Scientist: The target is a PE family protein, with this sequence: MAEPSAAFPRIPQELALQVKAQIESLMEHATVAANQGLAAVEEVVMSGAHSGAAAVVSQQKAVEINTDLMKVINGCTNLAHKLGVSVAQFAQHDADATSQLQSISPL

The starting minibinder is: SPDDPYTVSIDADGILVPVPVSSLDSARKGFEIFKLLAREIINLFPAVRRITVRIRDEDGRILEEAVFIQN

Predicted starting complex, target first:
Amino acid sequence: MAEPSAAFPRIPQELALQVKAQIESLMEHATVAANQGLAAVEEVVMSGAHSGAAAVVSQQKAVEINTDLMKVINGCTNLAHKLGVSVAQFAQHDADATSQLQSISPL
Amino acid sequence: SPDDPYTVSIDADGILVPVPVSSLDSARKGFEIFKLLAREIINLFPAVRRITVRIRDEDGRILEEAVFIQN
């Protein structure tokens, strides 16, 4: 409706959204894998193959690894968000920013 | 922090995401995940020029580093 025909800003924004979507899909797969790994350790502990202190230590290590992996996955999502926001903000102000940069930078 | 002495991080053109983790093994796993992410971003987002993935210990010493440069 009040839409500029600036194909240039739309192309970078679409790529940023595509990258964000691919990162989110990768993170969903990583989350499933991390939870499957934790569940496998819990299953070994529950089966009684290890008992006492060894079982407790094994489960504690698995939980620590899973917690750390969830932090890493959150980090990936955070980066995807920051990249997507940054590109969208640039595309929103493209006309003003391009004019200003051309008056400063000798492109 | 004493509970999370290692940091695995990804830096895309100055957009830094640091992730403190509790062990070097976790940091190495996070490093591999961040390298996969870096390759995807470089392949799909031409505007990103440089991505750096690092592991640091609690003294700030770089233990591992990988750099990805856009063509």
């Amino acid at each position: 409706m009040a839409e500029p025909s600036a194909a240039f800003p739309r192309i970078p924004q679409e790529l940023a959204l595509q990258v964000k979507a691919q990162i989110e899909s990768l993170m969903e797969h990583a989350t499933v894998a991390a939870n499957q790994g934790l569940a496998a350790v819990e299953e070994v502990v529950m089966s009684g193959a290890h008992s006492g202190a060894a079982a407790v230590v094994s489960q504690q290590k698995a939980v620590e690894i899973n917690t750390d992996l969830m932090k890493v996955i959150n980090g990936c999502t955070n980066l995807a968000h920051k990249l997507g926001v940054s590109v969208a903000q640039f595309a929103q102000h493209d006309a003003d920013a391009t004019s200003q940069l051309q008056s400063i930078s000798p492109l | 922090s004493p509970d999370d002495p290692y940091t695995v991080s990804i830096d895309a053109d100055g957009i830094l995401v640091p992730v403190p983790v509790s062990s070097l093994d976790s940091a190495r796993k996070g490093f591999e995940i961040f390298k996969l992410l870096a390759r995807e971003i470089i392949n799909l987002f031409p505007a990103v020029r440089r991505i750096t993935v690092r592991i640091r210990d609690e003294d700030g010493r770089i233990l591992e580093e990988a750099v990805f440069i856009q063509n």

Colleague: All structures and binding outcomes here are computed rather than measured.

Scientist: Binder loop residue F45 rests against target V19 and V87. Does F45L leave the target bound more firmly than the starting design does?

Colleague: Yes, more firmly in the prediction, so it becomes the running best. Leucine meets target I11, L15 and V19, while binder I15 picks up target F8. A flexible aliphatic side chain may fit this hydrophobic patch better than a ring.

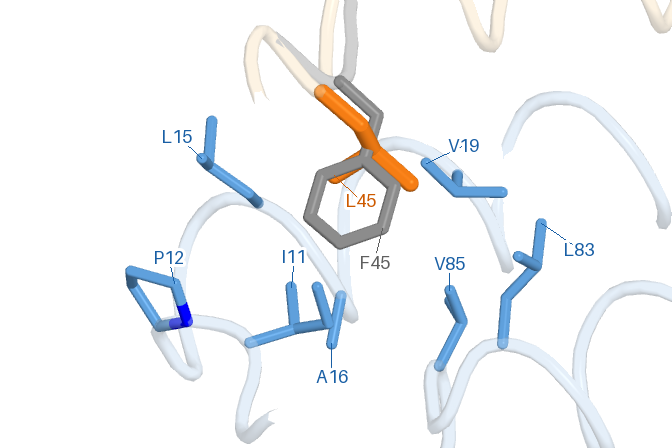
F45L, with the old side chain gray, the new one orange and target residues, including I11, L15 and V19, blue. Here and below, any dashes link polar atoms that lie close in one sampled model; only those that persist from model to model count as bonds in the text.

Scientist: S26, in the binder's helix, hydrogen-bonds to target D68. Does S26I strengthen or weaken the complex?

Colleague: It's predicted to weaken it greatly. No reliable bound arrangement emerges. Isoleucine lacks serine's hydroxyl and probably crowds the charged aspartate.

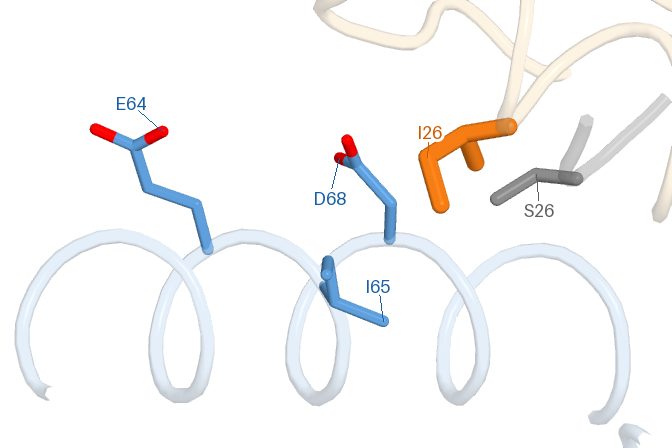
S26I beside target E64, I65 and D68.

Scientist: Neighboring binder D25 only grazes target I65. Any binding benefit from D25E?

Colleague: Yes, a predicted benefit, and the swap is kept. Glutamate settles against target I65, plausibly because its extra methylene adds reach. Binder I15 loses target F8.

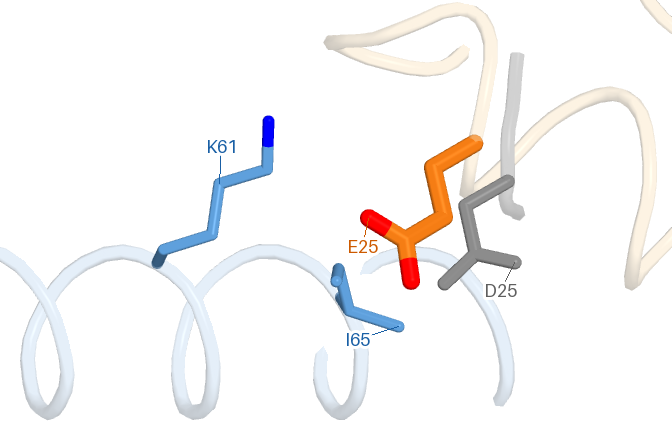
D25E near target K61 and I65.

Scientist: Binder L45 touches target L15 and V19, while A47, in the same loop, has no lasting contact. Would L45S+A47K be a gain or a loss?

Colleague: A large predicted loss. Neither new residue holds a contact. The binder's helix loses contacts with target L26 and A30, though others form with target L83, I104 and S105. Removing leucine's hydrophobic bulk is a plausible cause, but neither swap is isolated.

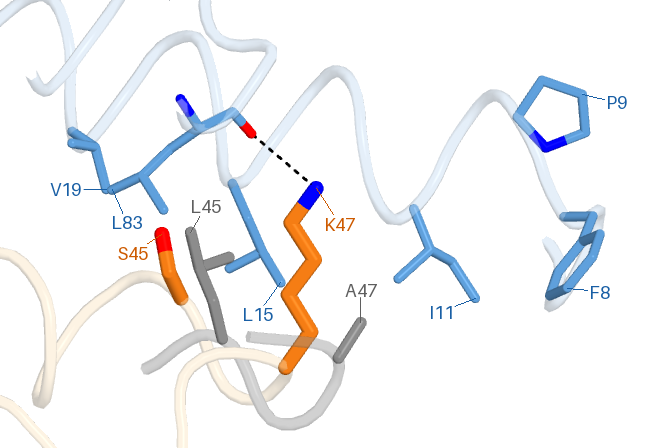
L45S+A47K with target I11, L15, V19 and L83.

Scientist: L16, on the binder's second strand, makes a backbone hydrogen bond to target K82. I'm curious whether L16H holds the target more firmly than the running best.

Colleague: No, less firmly, as modelled. The hydrogen bond survives and binder I15 regains target F8, so the contacts don't explain the drop.

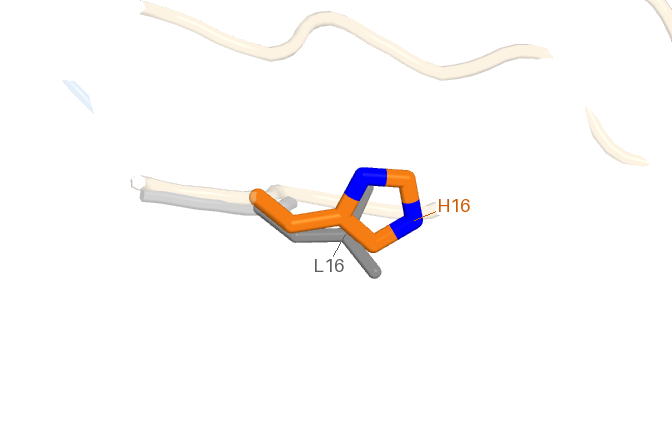
L16H, with no target residue near enough to show.

Scientist: On that strand, binder V21 lies against target D68. Does V21Y strengthen or weaken the complex?

Colleague: It weakens it sharply in the prediction, leaving no trustworthy placement of the binder. Tyrosine may be too bulky here, where binder S22 and S26 hydrogen-bond to that aspartate.

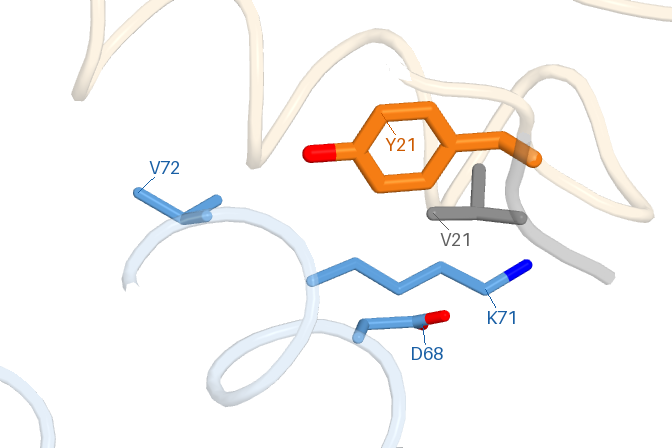
V21Y beside target D68, K71 and V72.

Scientist: Binder helix residue L37 nestles among target I23, L26, C76 and L79. Any benefit from L37I?

Colleague: None. It's a predicted liability. Isoleucine retains only target L26 and C76, and binder I33 loses target A30. Branching nearer the backbone probably fills this pocket less well.

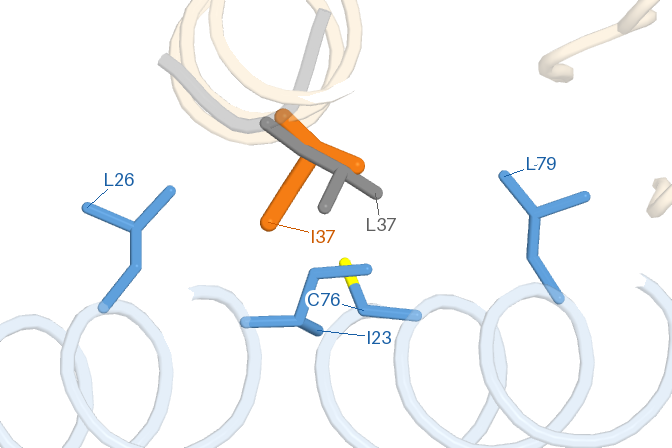
L37I among target I23, L26, C76 and L79.

Scientist: Back at binder L16, with its backbone bond to target K82, would L16A be a gain or a loss?

Colleague: Neither one, as computed. The bond persists, which makes sense because it doesn't involve leucine's side chain. The running best remains F45L+D25E.

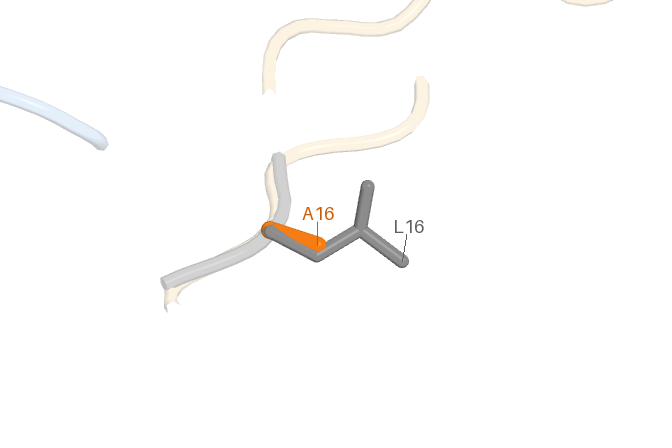
L16A, with no target residue in drawing range.

Scientist: Binder strand residue I15 leans on target K82, and helix residue E40 brushes target Q22. Does I15Q+E40I leave the target bound more firmly?

Colleague: Yes, more firmly by prediction, and both swaps join the running best. Q15 keeps the lysine contact, while I40 meets target Q22, I23 and L26. Binder A12, V17 and L44 gain target L79, K82 and Q18, respectively. Replacing a charge beside hydrophobic residues may help, though the credit belongs to the pair.

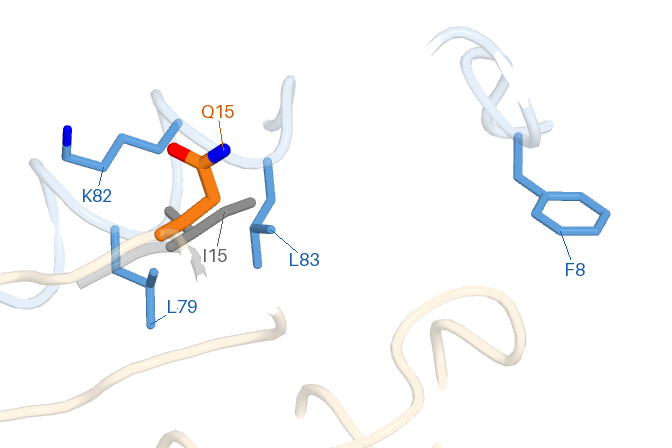
I15Q near target F8, L79, K82 and L83.

Scientist: Binder loop residue V48 hardly reaches target L83. Does V48Y strengthen or weaken the complex?

Colleague: It's predicted to do neither. Tyrosine does rest on target L83, but binder A12 loses target L79, perhaps offsetting that.

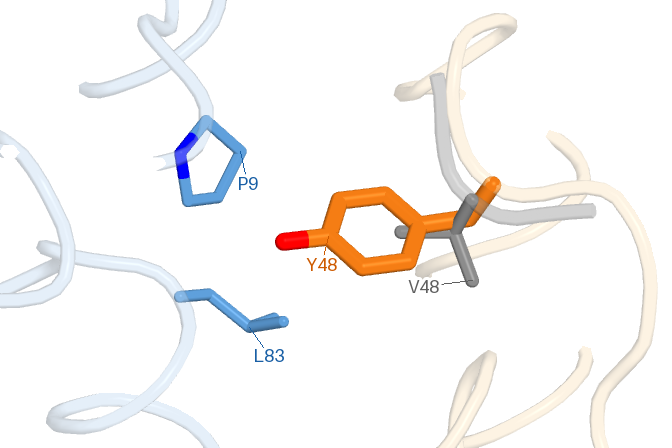
V48Y with target P9 and L83.

Scientist: Binder Q15 touches target K82, and L44, at the binder helix's end, touches target Q18, V19 and Q22. Any benefit from Q15I+L44E?

Colleague: No predicted benefit, no harm. I15 still touches target K82, although binder V17 no longer does. E44 loses target Q18, keeps the other two and hydrogen-bonds to Q22. This partly polar patch seems able to accommodate a charge.

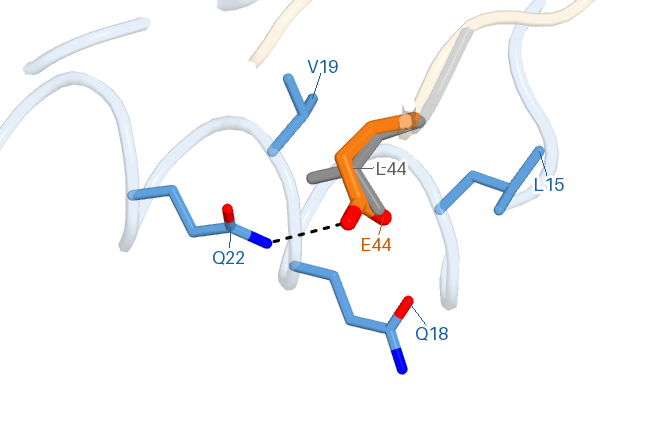
L44E beside target L15, Q18, V19 and Q22.

Scientist: Binder L16 now just skims target K82, while helix residue I33 contacts target A30 and V72. Would L16D+I33L be a gain or a loss?

Colleague: Neither, in the prediction. D16 stays peripheral, and L33 adds target L26, I73 and C76. Either isoleucine already fills the space adequately, or the swaps may cancel.

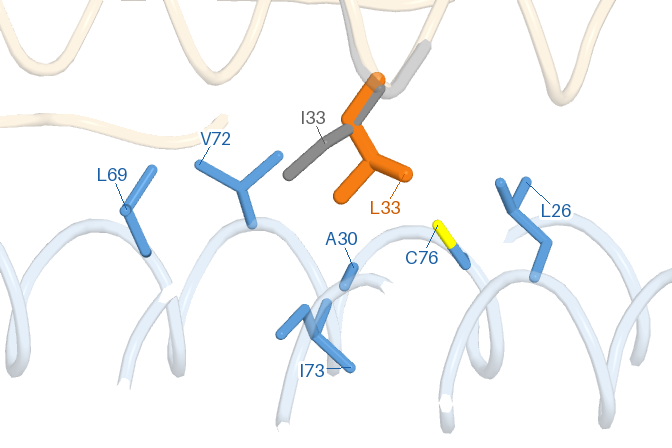
I33L among target L26, A30, V72, I73 and C76.

Scientist: Binder helix residue L36 sits against target L26. Is the target held more firmly with L36M?

Colleague: No, about as firmly, as modelled. Methionine keeps that contact, probably offering a similar hydrophobic surface.

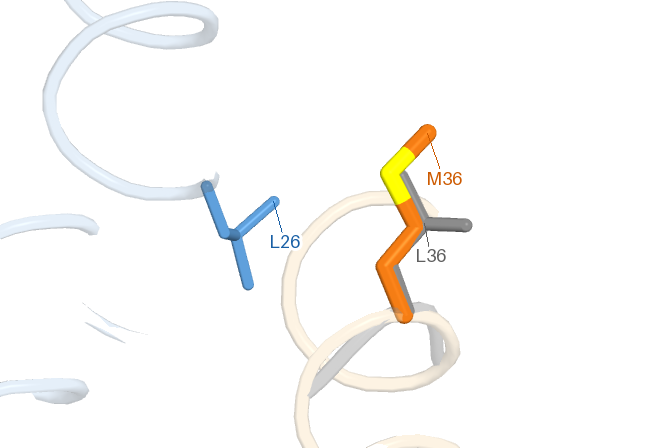
L36M next to target L26.

Scientist: Binder E25 rests on target I65. Does reverting it, E25D, strengthen or weaken the complex?

Colleague: It does neither, by prediction. Aspartate scarcely reaches target I65, and binder K29 loses that residue too. Glutamate's earlier advantage may depend on the surrounding sequence; the contacts don't explain the difference. E25 stays.

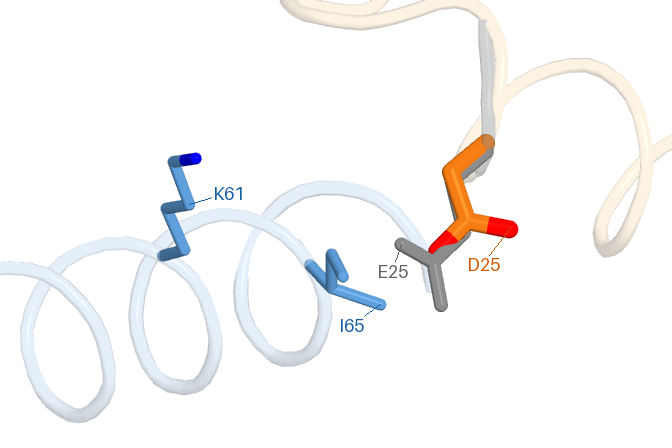
E25D near target K61 and I65.

Scientist: Binder L36 contacts target L26, and binder L44 contacts target Q18, V19 and Q22. Any benefit from L36F+L44V?

Colleague: No benefit or harm is expected for this mutant. F36 keeps its partner, while V44 trades target Q22 for L15. Both sites appear to allow some variation in size.

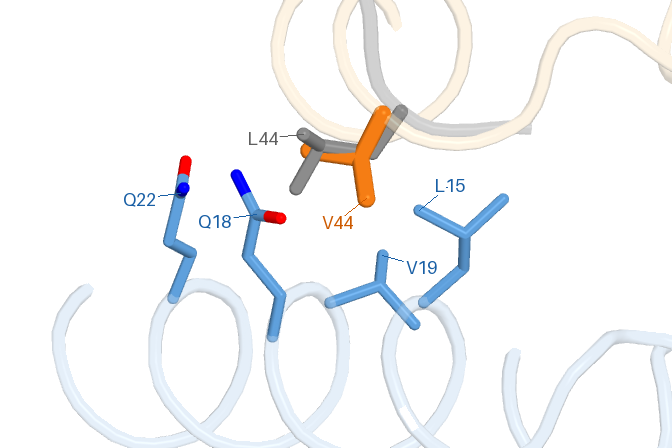
L44V with target L15, Q18, V19 and Q22.

Scientist: The binder's own V19, on its second strand, touches target K71 and V72. Would V19E be a gain or a loss?

Colleague: Neither one, as computed. Both contacts remain. The nearby lysine may offset the cost of introducing a negative charge, though no salt bridge appears.

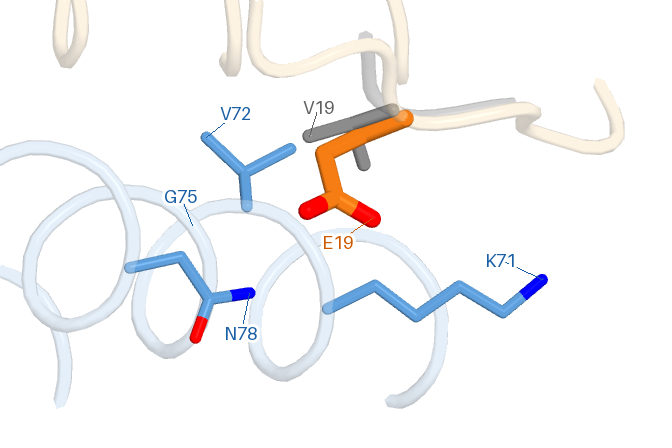
V19E beside target K71, V72, G75 and N78.

Scientist: Given binder L16's faint contact with target K82, I'm curious whether L16S binds more firmly than the running best.

Colleague: No, it's predicted to bind about as firmly. Serine likewise only grazes the lysine, probably too peripheral to matter. Binder A12 loses target L79 without evident cost.

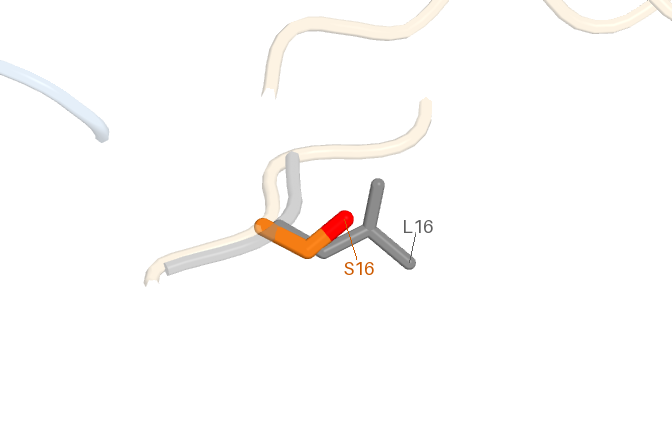
L16S, with no target residue close enough to appear.

Scientist: Binder loop residue D4 forms a salt bridge with target K71 but lies near the like-charged target D68. Binder L44 meets target Q18, V19 and Q22. Does D4Y+L44K strengthen or weaken the complex?

Colleague: Neither, according to the prediction. Y4 hardly contacts either partner, so losing an attraction and a repulsion may balance out. K44 lies along target L15, V19 and Q22 and hydrogen-bonds to Q18, its long stem perhaps standing in for leucine.

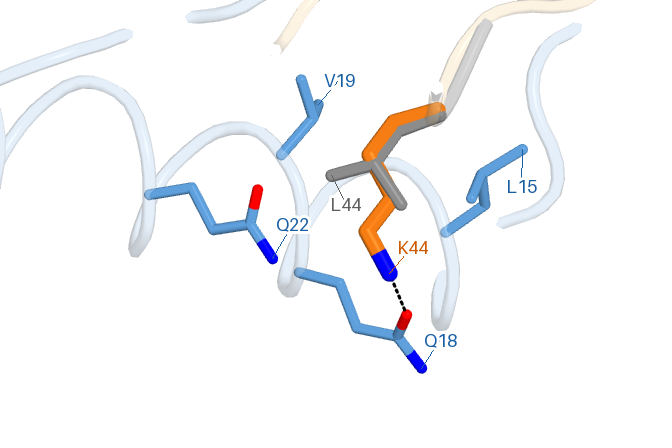
L44K beside target L15, Q18, V19 and Q22.

Scientist: Which mutant is best overall?

Colleague: I15Q+D25E+E40I+F45L, which is predicted to bind far better than the start and has a confidently modelled interface. Its sequence is: SPDDPYTVSIDADGQLVPVPVSSLESARKGFEIFKLLARIIINLLPAVRRITVRIRDEDGRILEEAVFIQN

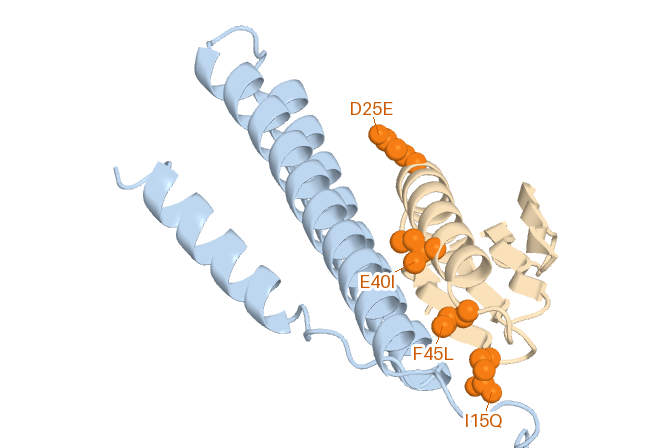
The final complex, with the target pale blue, the binder pale orange and side chains that differ from the start as orange spheres.

Scientist: What does this target want from a binder?

Colleague: The predictions favor a hydrophobic face against the target's helices, built from binder I33, F34, L37, I40 and I41 and flanked by strand residues I10 and V17. Shape matters: leucine is preferred to isoleucine at 37 and to phenylalanine at 45. Isoleucine at 40 is favored together with glutamine at 15. Around target D68, the predictions favor compact residues, with binder V21 beside the hydrogen-bonding S22 and S26. Glutamate at binder 25 reaches target I65, though its advantage is inconsistent.

Binder positions 19, 36 and 48 tolerate the replacements tried, as do 4, 33 and 44 within paired swaps, and 16 accepts those tried except histidine. The strongest predicted warnings are against a bulky ring at 21, isoleucine in place of serine at 26, and serine at 45 combined with lysine at 47.